Fitting a minibinder to acyl carrier protein

An acidic surface with hydrophobic side chains scattered through it poses an awkward problem: a binder has to cover the greasy parts without stranding nearby carboxylates away from water or a polar partner. The target here, acyl carrier protein, presented such a surface to a helical minibinder of 76 residues.

Target sequence: MEITAPDVVDAIGSVMDELSHMQPDDAFADLDIDSLTLVEAAVILSNKFGVRVDEFELADAGNAHAAAAMLTNRLAPRNAS

Starting binder: SRQAVIAYMGGAIEYLTKAQKAEPNIPKKMFKKVQERIDKMADLKKGAEAGEDLAKLNEKFQAIAQHIEIYLEKLQ

Here is the predicted structure of the unmutated complex.
Amino acid sequence: MEITAPDVVDAIGSVMDELSHMQPDDAFADLDIDSLTLVEAAVILSNKFGVRVDEFELADAGNAHAAAAMLTNRLAPRNAS
Amino acid sequence: SRQAVIAYMGGAIEYLTKAQKAEPNIPKKMFKKVQERIDKMADLKKGAEAGEDLAKLNEKFQAIAQHIEIYLEKLQ
Repeated sequence: MEITAPDVVDAIGSVMDELSHMQPDDAFADLDIDSLTLVEAAVILSNKFGVRVDEFELADAGNAHAAAAMLTNRLAPRNAS
Repeated sequence: SRQAVIAYMGGAIEYLTKAQKAEPNIPKKMFKKVQERIDKMADLKKGAEAGEDLAKLNEKFQAIAQHIEIYLEKLQ
């Protein structure tokens, strides 16, 4: 299972609709994303994928591409056969 | 019951409104954003009073309340 940049964009866009069209490499800081929106997106992503992430970690990732990579890393180890 | 859920909604709106106004560290722009979410909670309560789908309204209501609580807690 993989968390993609579109998944992160969709979570943020569900809170701030005008951000639904952001690019994966657009810096969150350049998009004027407020901390409440980041809290909301973090809760949405945590619930949808069963991961634990907070708004500071999303902000630290800096864009949807990096956030998706960070979140996918938290799904490991998913291959416990 | 519907009336019990509506009473819960009223109490939650009042509680979060007080918490927001009492928060000394909330930036002015963020006060407005939190207020927008509280206003959405009030709209959901109106839907509950109008007989709309209570389970769906309460689910959205509780999520918004949780988001506000998490945000206000981090300011402290």

All structures were computed, and every change in binding reflects a model's assessment of that mutant's interface rather than a measurement. Each mutant was made from the running best and compared with it, and all mutations were in the binder.

(1) The first mutant combined p.Arg37Lys in helix 2 with p.Lys74Arg in helix 3. Arg37 had rested against target Leu36 and formed a salt bridge with target Glu40, while Lys74 had paired with target Glu55. Our calculations indicated that the combination disfavored complex formation. No reliable bound structure emerged, so contacts could not apportion the blame.

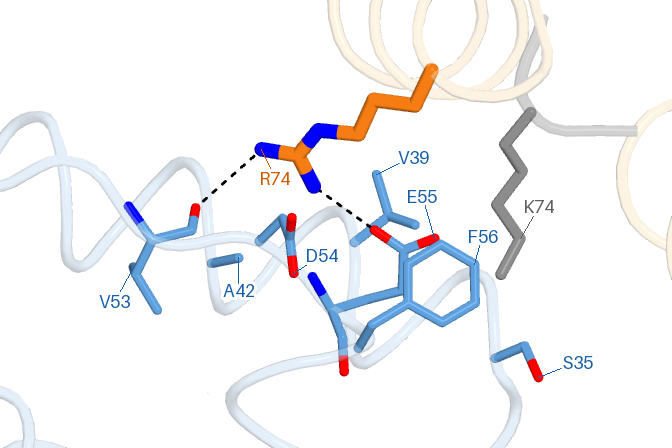
The p.Lys74Arg site near target Asp54, Glu55 and Phe56, with the old side chain in gray, the new one in orange and target residues in blue. These views use one predicted model apiece and draw its polar contacts as dashes; the text goes by what most predictions agree on, which may be fewer bonds.

(2) Next came p.Arg37Lys alone, again replacing the partner of target Leu36 and Glu40. Here's what it did to this binder: it lowered predicted affinity. The binder's placement was uncertain. Since the charge was conserved, arginine's reach or its broad hydrogen-bonding group may have mattered in the starting arrangement.

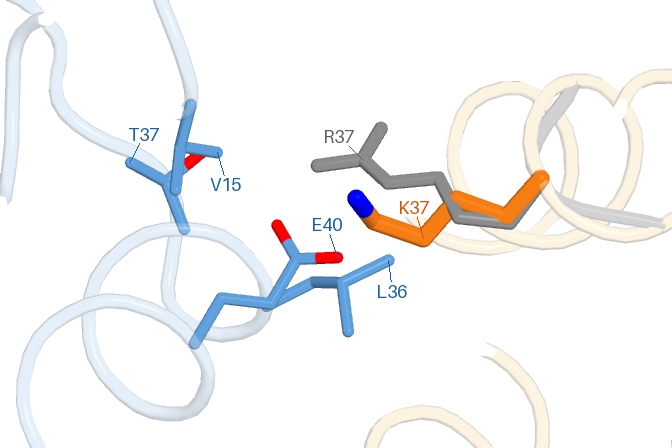
The p.Arg37Lys mutant overlaid on the earlier design's pose, beside target Leu36, Thr37 and Glu40.

(3) In helix 2, p.Lys33Leu replaced a lysine that lay against target Asp34 and formed a salt bridge with it. My read on the prediction: probably a loss in affinity. The model found no convincing way to seat the mutant, plausibly because leucine offered the carboxylate no partner.

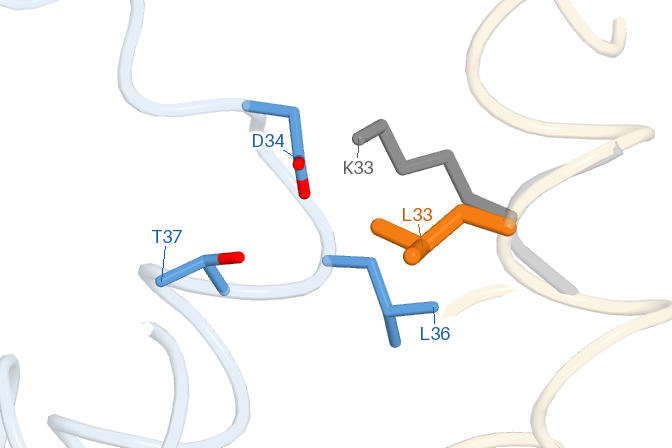
The p.Lys33Leu mutant overlaid on the earlier design's pose, beside target Asp34, Leu36 and Thr37.

(4) The mutation p.Lys33Ile exchanged that same partner of target Asp34 for a beta-branched side chain. Were the binder to take it on, the expected result would be a loss of binding. Again the geometry was unresolved, but the two hydrophobic substitutions together suggested that lysine's charge was useful here.

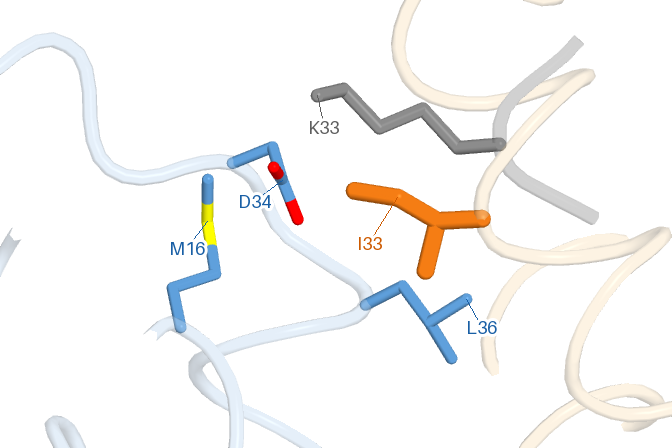
The p.Lys33Ile site with target Met16, Asp34 and Leu36.

(5) This mutant joined p.Met30Val in helix 2 to p.Lys74Arg. Met30 had leaned on target Asp34 and Leu36, and Lys74 had paired with target Glu55. Our calculations indicated that the pair favored complex formation, and it became the running best. Val30 only grazed the target, while Arg74 kept the salt bridge. Binder Tyr71 gained a hydrogen bond to target Ser35, and binder Arg37 settled against target Glu40. A subtle reseating may have helped, though neither mutation could be credited alone.

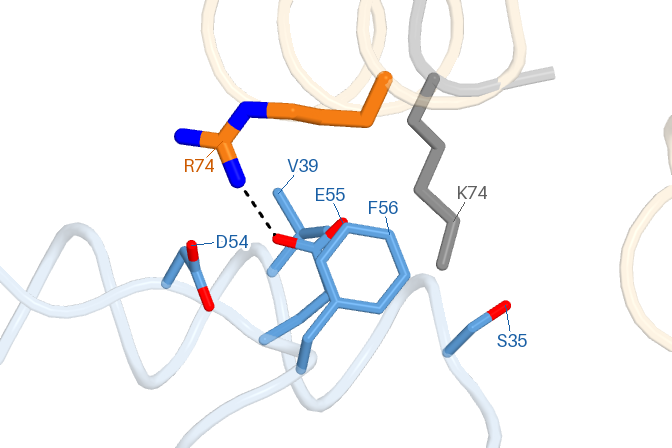
The p.Lys74Arg site with target Val39, Glu55 and Phe56.

(6) In helix 3, p.His67Arg replaced a histidine lying against target Glu40 and Val43. It left predicted affinity about unchanged and was not kept. Arg67 added a salt bridge to target Glu40 and reached target Ile44. Binder Arg37 paired with target Glu18, and binder Gln66 hydrogen-bonded to target Asn47. The cost of accommodating a long, charged side chain may have offset these gains.

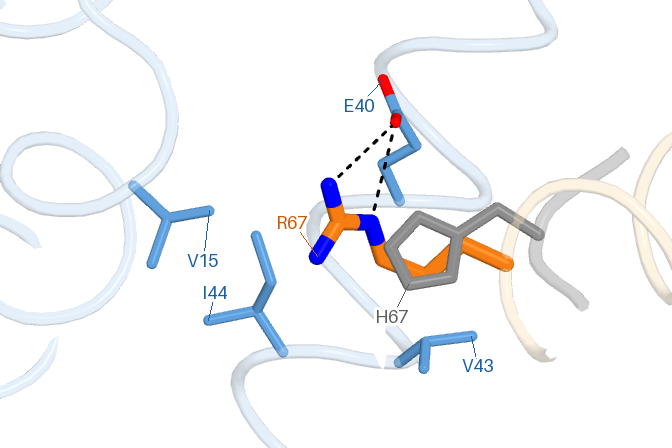
The p.His67Arg site with target Glu40, Val43 and Ile44.

(7) Together, p.Val30Met and p.Val34Tyr enlarged two helix 2 residues. Val30 had skimmed target Asp34, Ser35 and Leu36, and binder Val34 had just reached that leucine. My read on the prediction: probably a large loss in affinity. There was no dependable structure to inspect, so crowding around target Leu36 in this arrangement was only a guess.

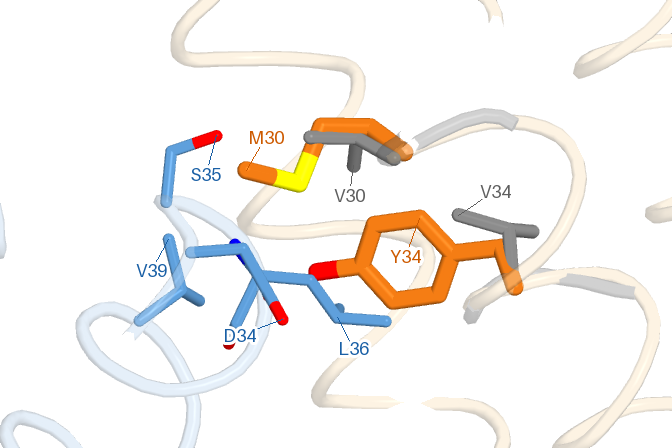
The p.Val30Met and p.Val34Tyr mutant overlaid on the earlier design's pose, near target Asp34, Ser35 and Leu36.

(8) With p.His67Ala, the ring touching target Glu40 and Val43 gave way to a methyl side chain. Were the binder to adopt it, the predicted result would be a large improvement in binding, and it became the running best. The binder shifted, with Ala67 nestling against target Val39 and Glu40. Binder Arg37 stopped packing against that glutamate, paired with target Asp34 and hydrogen-bonded to target Thr37, while binder Lys40 paired with target Glu18. Removing bulk probably let helix 3 sit in a way that neither histidine nor arginine allowed.

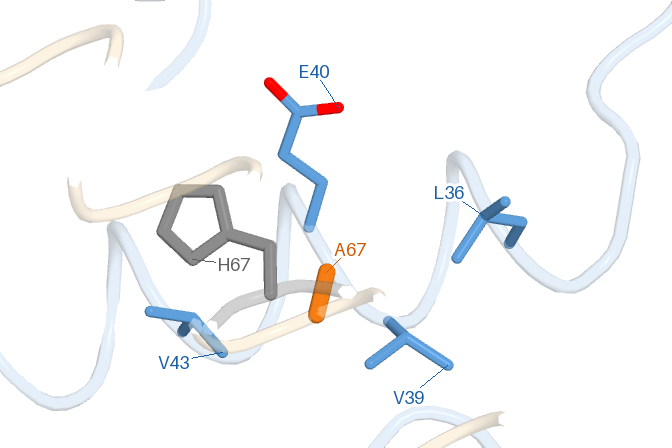
The p.His67Ala site with target Val39, Glu40 and Val43.

(9) Two helix 3 mutations followed, p.Ala63Leu and p.Arg74Gln. Ala63 had touched target Ile44, and Arg74 had lain against target Phe56 while pairing with target Glu55. Our calculations indicated that they strongly disfavored complex formation. Leu63 spread across target Val43, Ile44 and Asn47, and Gln74 held Glu55 by only a hydrogen bond. Binder Arg37 moved from target Asp34, Leu36 and Thr37 to Glu18 and Glu40. Added bulk, lost charge or both could have been responsible.

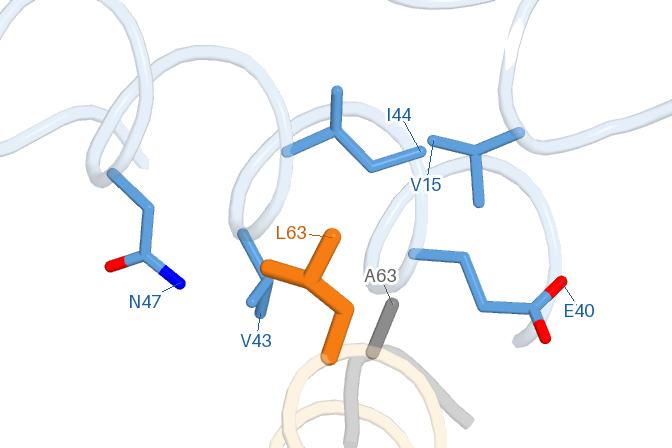
The p.Ala63Leu site with target Val43, Ile44 and Asn47.

(10) The pair p.Tyr71Asp and p.Arg74Asn altered the end of helix 3. Tyr71 had covered target Ser35 and Leu36, hydrogen-bonding to the serine, and Arg74 had engaged target Glu55 and Phe56. Here's what the pair did: it sharply lowered predicted affinity. No trustworthy complex was obtained. Losing an aromatic ring and a positive charge while bringing an acid toward an acidic surface was a plausible cause.

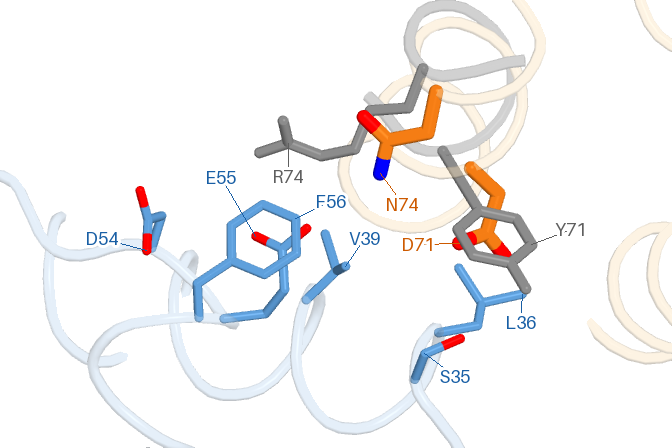
The p.Tyr71Asp and p.Arg74Asn mutant overlaid on the earlier design's pose, near target Ser35, Leu36, Glu55 and Phe56.

(11) The mutation p.Ile64Met changed a helix 3 residue that only brushed target Glu40. My read on the calculation: probably no real difference, so Ile64 stayed. Methionine made the same glancing contact, and binder Arg37 traded target Asp34 and Leu36 for a salt bridge with target Glu18. Position 64 seemed to contribute little with either side chain.

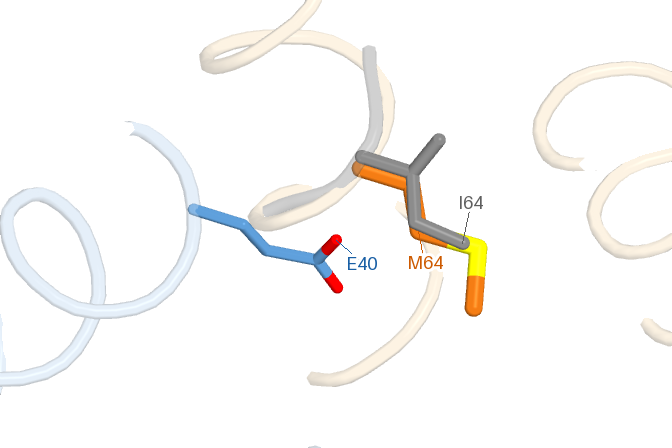
The p.Ile64Met site with target Glu40.

(12) On its own, p.Arg74Val replaced the arginine that paired with target Glu55 and rested on target Phe56. Were the binder to take it on, the computed result would be a loss of binding. Valine scarcely reached the glutamate and lost the phenylalanine, suggesting that this position needed length, positive charge or both.

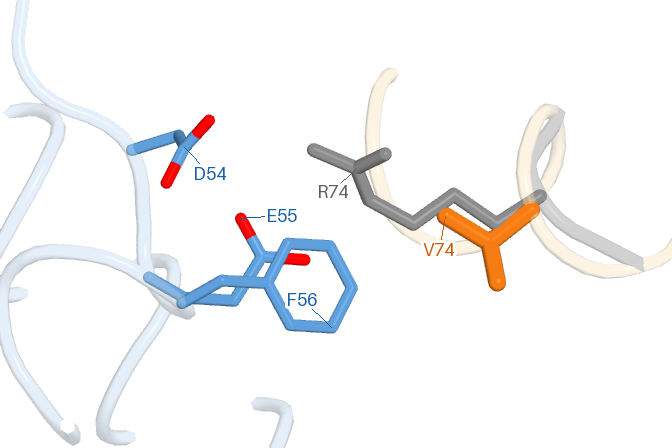
The p.Arg74Val site with target Asp54, Glu55 and Phe56.

(13) The mutation p.Arg37Lys returned, with Arg37 now contacting target Asp34, Leu36 and Thr37. Our calculations indicated that it favored complex formation, and it joined the running best. Lys37 bridged target Glu18 and Glu40, lay against target Leu36 and Thr37, and kept the hydrogen bond to the threonine. Binder Lys40 switched from target Glu18 to Asp17. The same mutation had hurt the starting design, so the shift accompanying Ala67 may have created a setting suited to lysine.

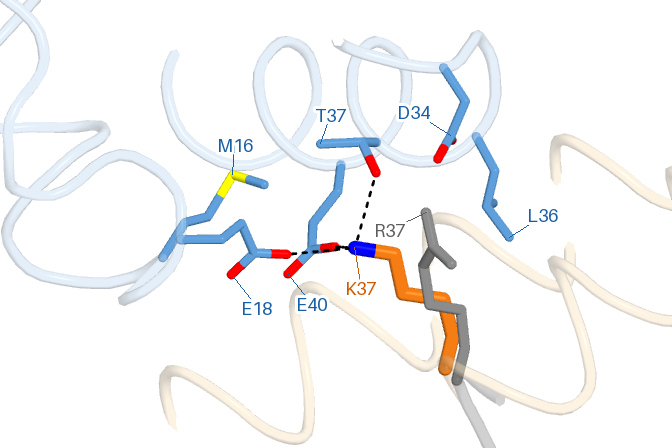
The p.Arg37Lys site with target Glu18, Leu36, Thr37 and Glu40.

(14) Early in helix 3, p.Lys56Thr was combined with p.Lys60Tyr. Lys56 had hydrogen-bonded to the backbone of target Ser14, and Lys60 had lain along target Val15 while pairing with target Asp17. Here's what they did to this binder: they greatly lowered modelled affinity. Thr56 made no lasting contact, Tyr60 touched target Val15 and Met16 without the salt bridge, and binder Gln66 lost its hydrogen bond to target Asn47. The missing polar interactions probably mattered, although the two mutations were not separated.

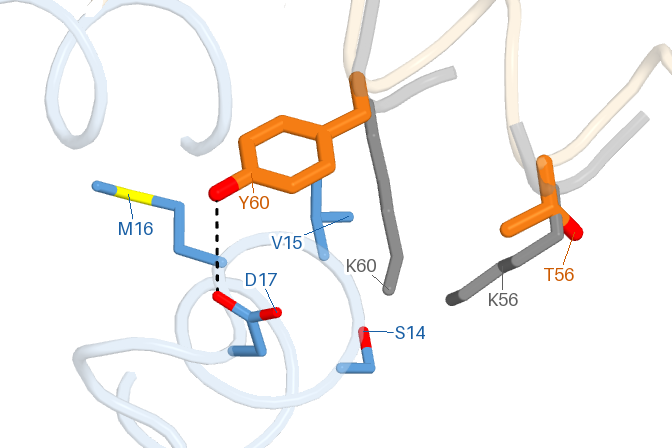
The p.Lys60Tyr and p.Lys56Thr sites with target Ser14, Val15, Met16 and Asp17.

(15) The mutation p.Lys60Glu reversed the charge of the residue contacting target Val15 and Asp17. My read on the prediction: probably a loss in affinity. Glu60 still touched the valine, but the salt bridge vanished, and binder Lys37 let go of target Leu36 and Thr37. As with tyrosine, packing alone seemed insufficient, and here the aspartate may also have repelled the new acid.

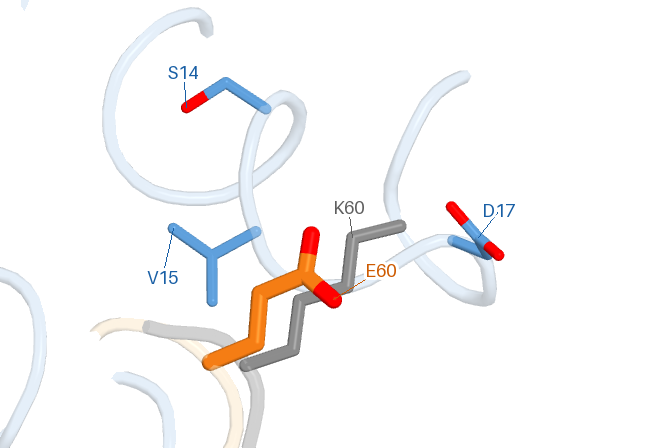
The p.Lys60Glu site with target Ser14, Val15 and Asp17.

(16) This mutant carried p.Ala42Val and p.Lys56Glu. Ala42, in helix 2, had no consistent target contact, while Lys56 had bonded to the backbone of target Ser14. Were the binder to take on both, the expected result would be essentially no change in binding, and neither was kept. Neither new residue engaged the target steadily. The backbone bond therefore looked dispensable, which cast suspicion on position 60 in mutant 14.

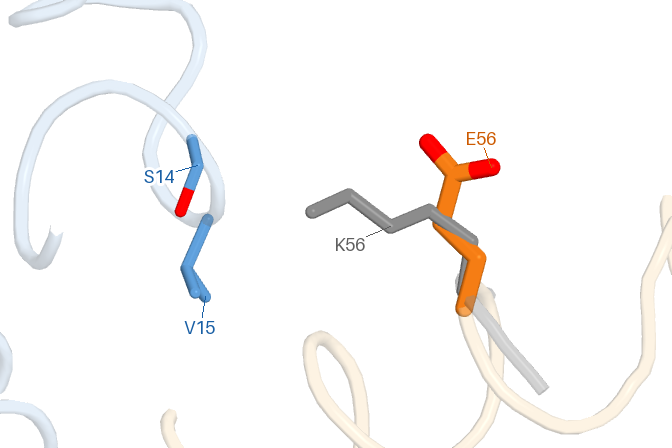
The p.Lys56Glu site with target Ser14 and Val15.

(17) The pair p.Val30Met and p.Val34Tyr came up again. By now Val30 had no persistent target contact, and binder Val34 rested on target Leu36. Our calculations indicated that the pair favored complex formation, making it the running best. Met30 lay against target Asp34 and Leu36, and binder Ile68 also met that leucine, though Tyr34 only grazed it. Binder Tyr71 lost target Ser35, and binder Arg74 stopped packing against target Glu55 but kept the salt bridge. The changes at binder positions 67 and 37 since mutant 7 may have made room for the larger pair, whose individual effects remained unknown.

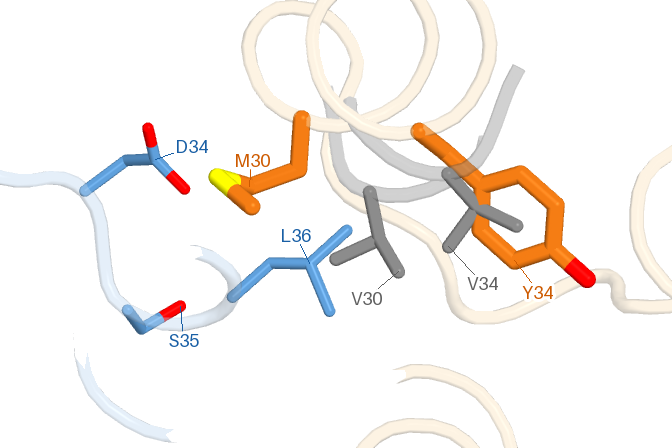
The p.Val30Met and p.Val34Tyr sites with target Asp34, Ser35 and Leu36.

That last mutant was the best overall, with a confidently modelled interface and far better predicted binding than the start. It carried p.Val34Tyr, p.Arg37Lys, p.His67Ala and p.Lys74Arg, with position 30 back at methionine.

Final binder: SRQAVIAYMGGAIEYLTKAQKAEPNIPKKMFKKYQEKIDKMADLKKGAEAGEDLAKLNEKFQAIAQAIEIYLERLQ

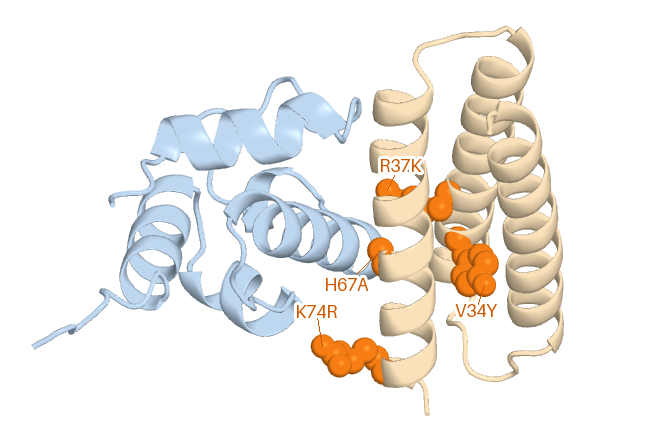
The whole final complex, with the target in pale blue, the binder in pale orange and side chains that differ from the start as orange spheres.

For this target, the predictions favored a close-fitting hydrophobic center on helix 3. A small residue at binder position 67, facing target Val39 and Glu40, gave the clearest gain. Around it, binder Ala63 met target Ile44, binder Ile70 met target Val39, and binder Met30, Ile68 and Tyr71 gathered around target Leu36.

They also favored a rim of long, positive side chains: binder Lys37 for target Glu18 and Glu40, binder Lys40 and Lys60 for target Asp17, binder Arg74 for target Glu55, and binder Lys33 beside target Asp34. Binder Glu59 and Gln66 supplied polar partners for target Lys48 and Asn47, although neither was varied. Binder positions 42, 56 and 64 appeared more tolerant.

The predictions argued against bulk at binder position 67, hydrophobic replacements at 33, an acid at 60 and a short, uncharged residue at 74. Leucine at 63, tyrosine at 60 and aspartate at 71 were suspect, but appeared only in double mutants. At positions 30, 34 and 37, the preferred side chains depended on the rest of the binder: the Met30 and Tyr34 pair, like Lys37, was favored only in a design that already carried Ala67.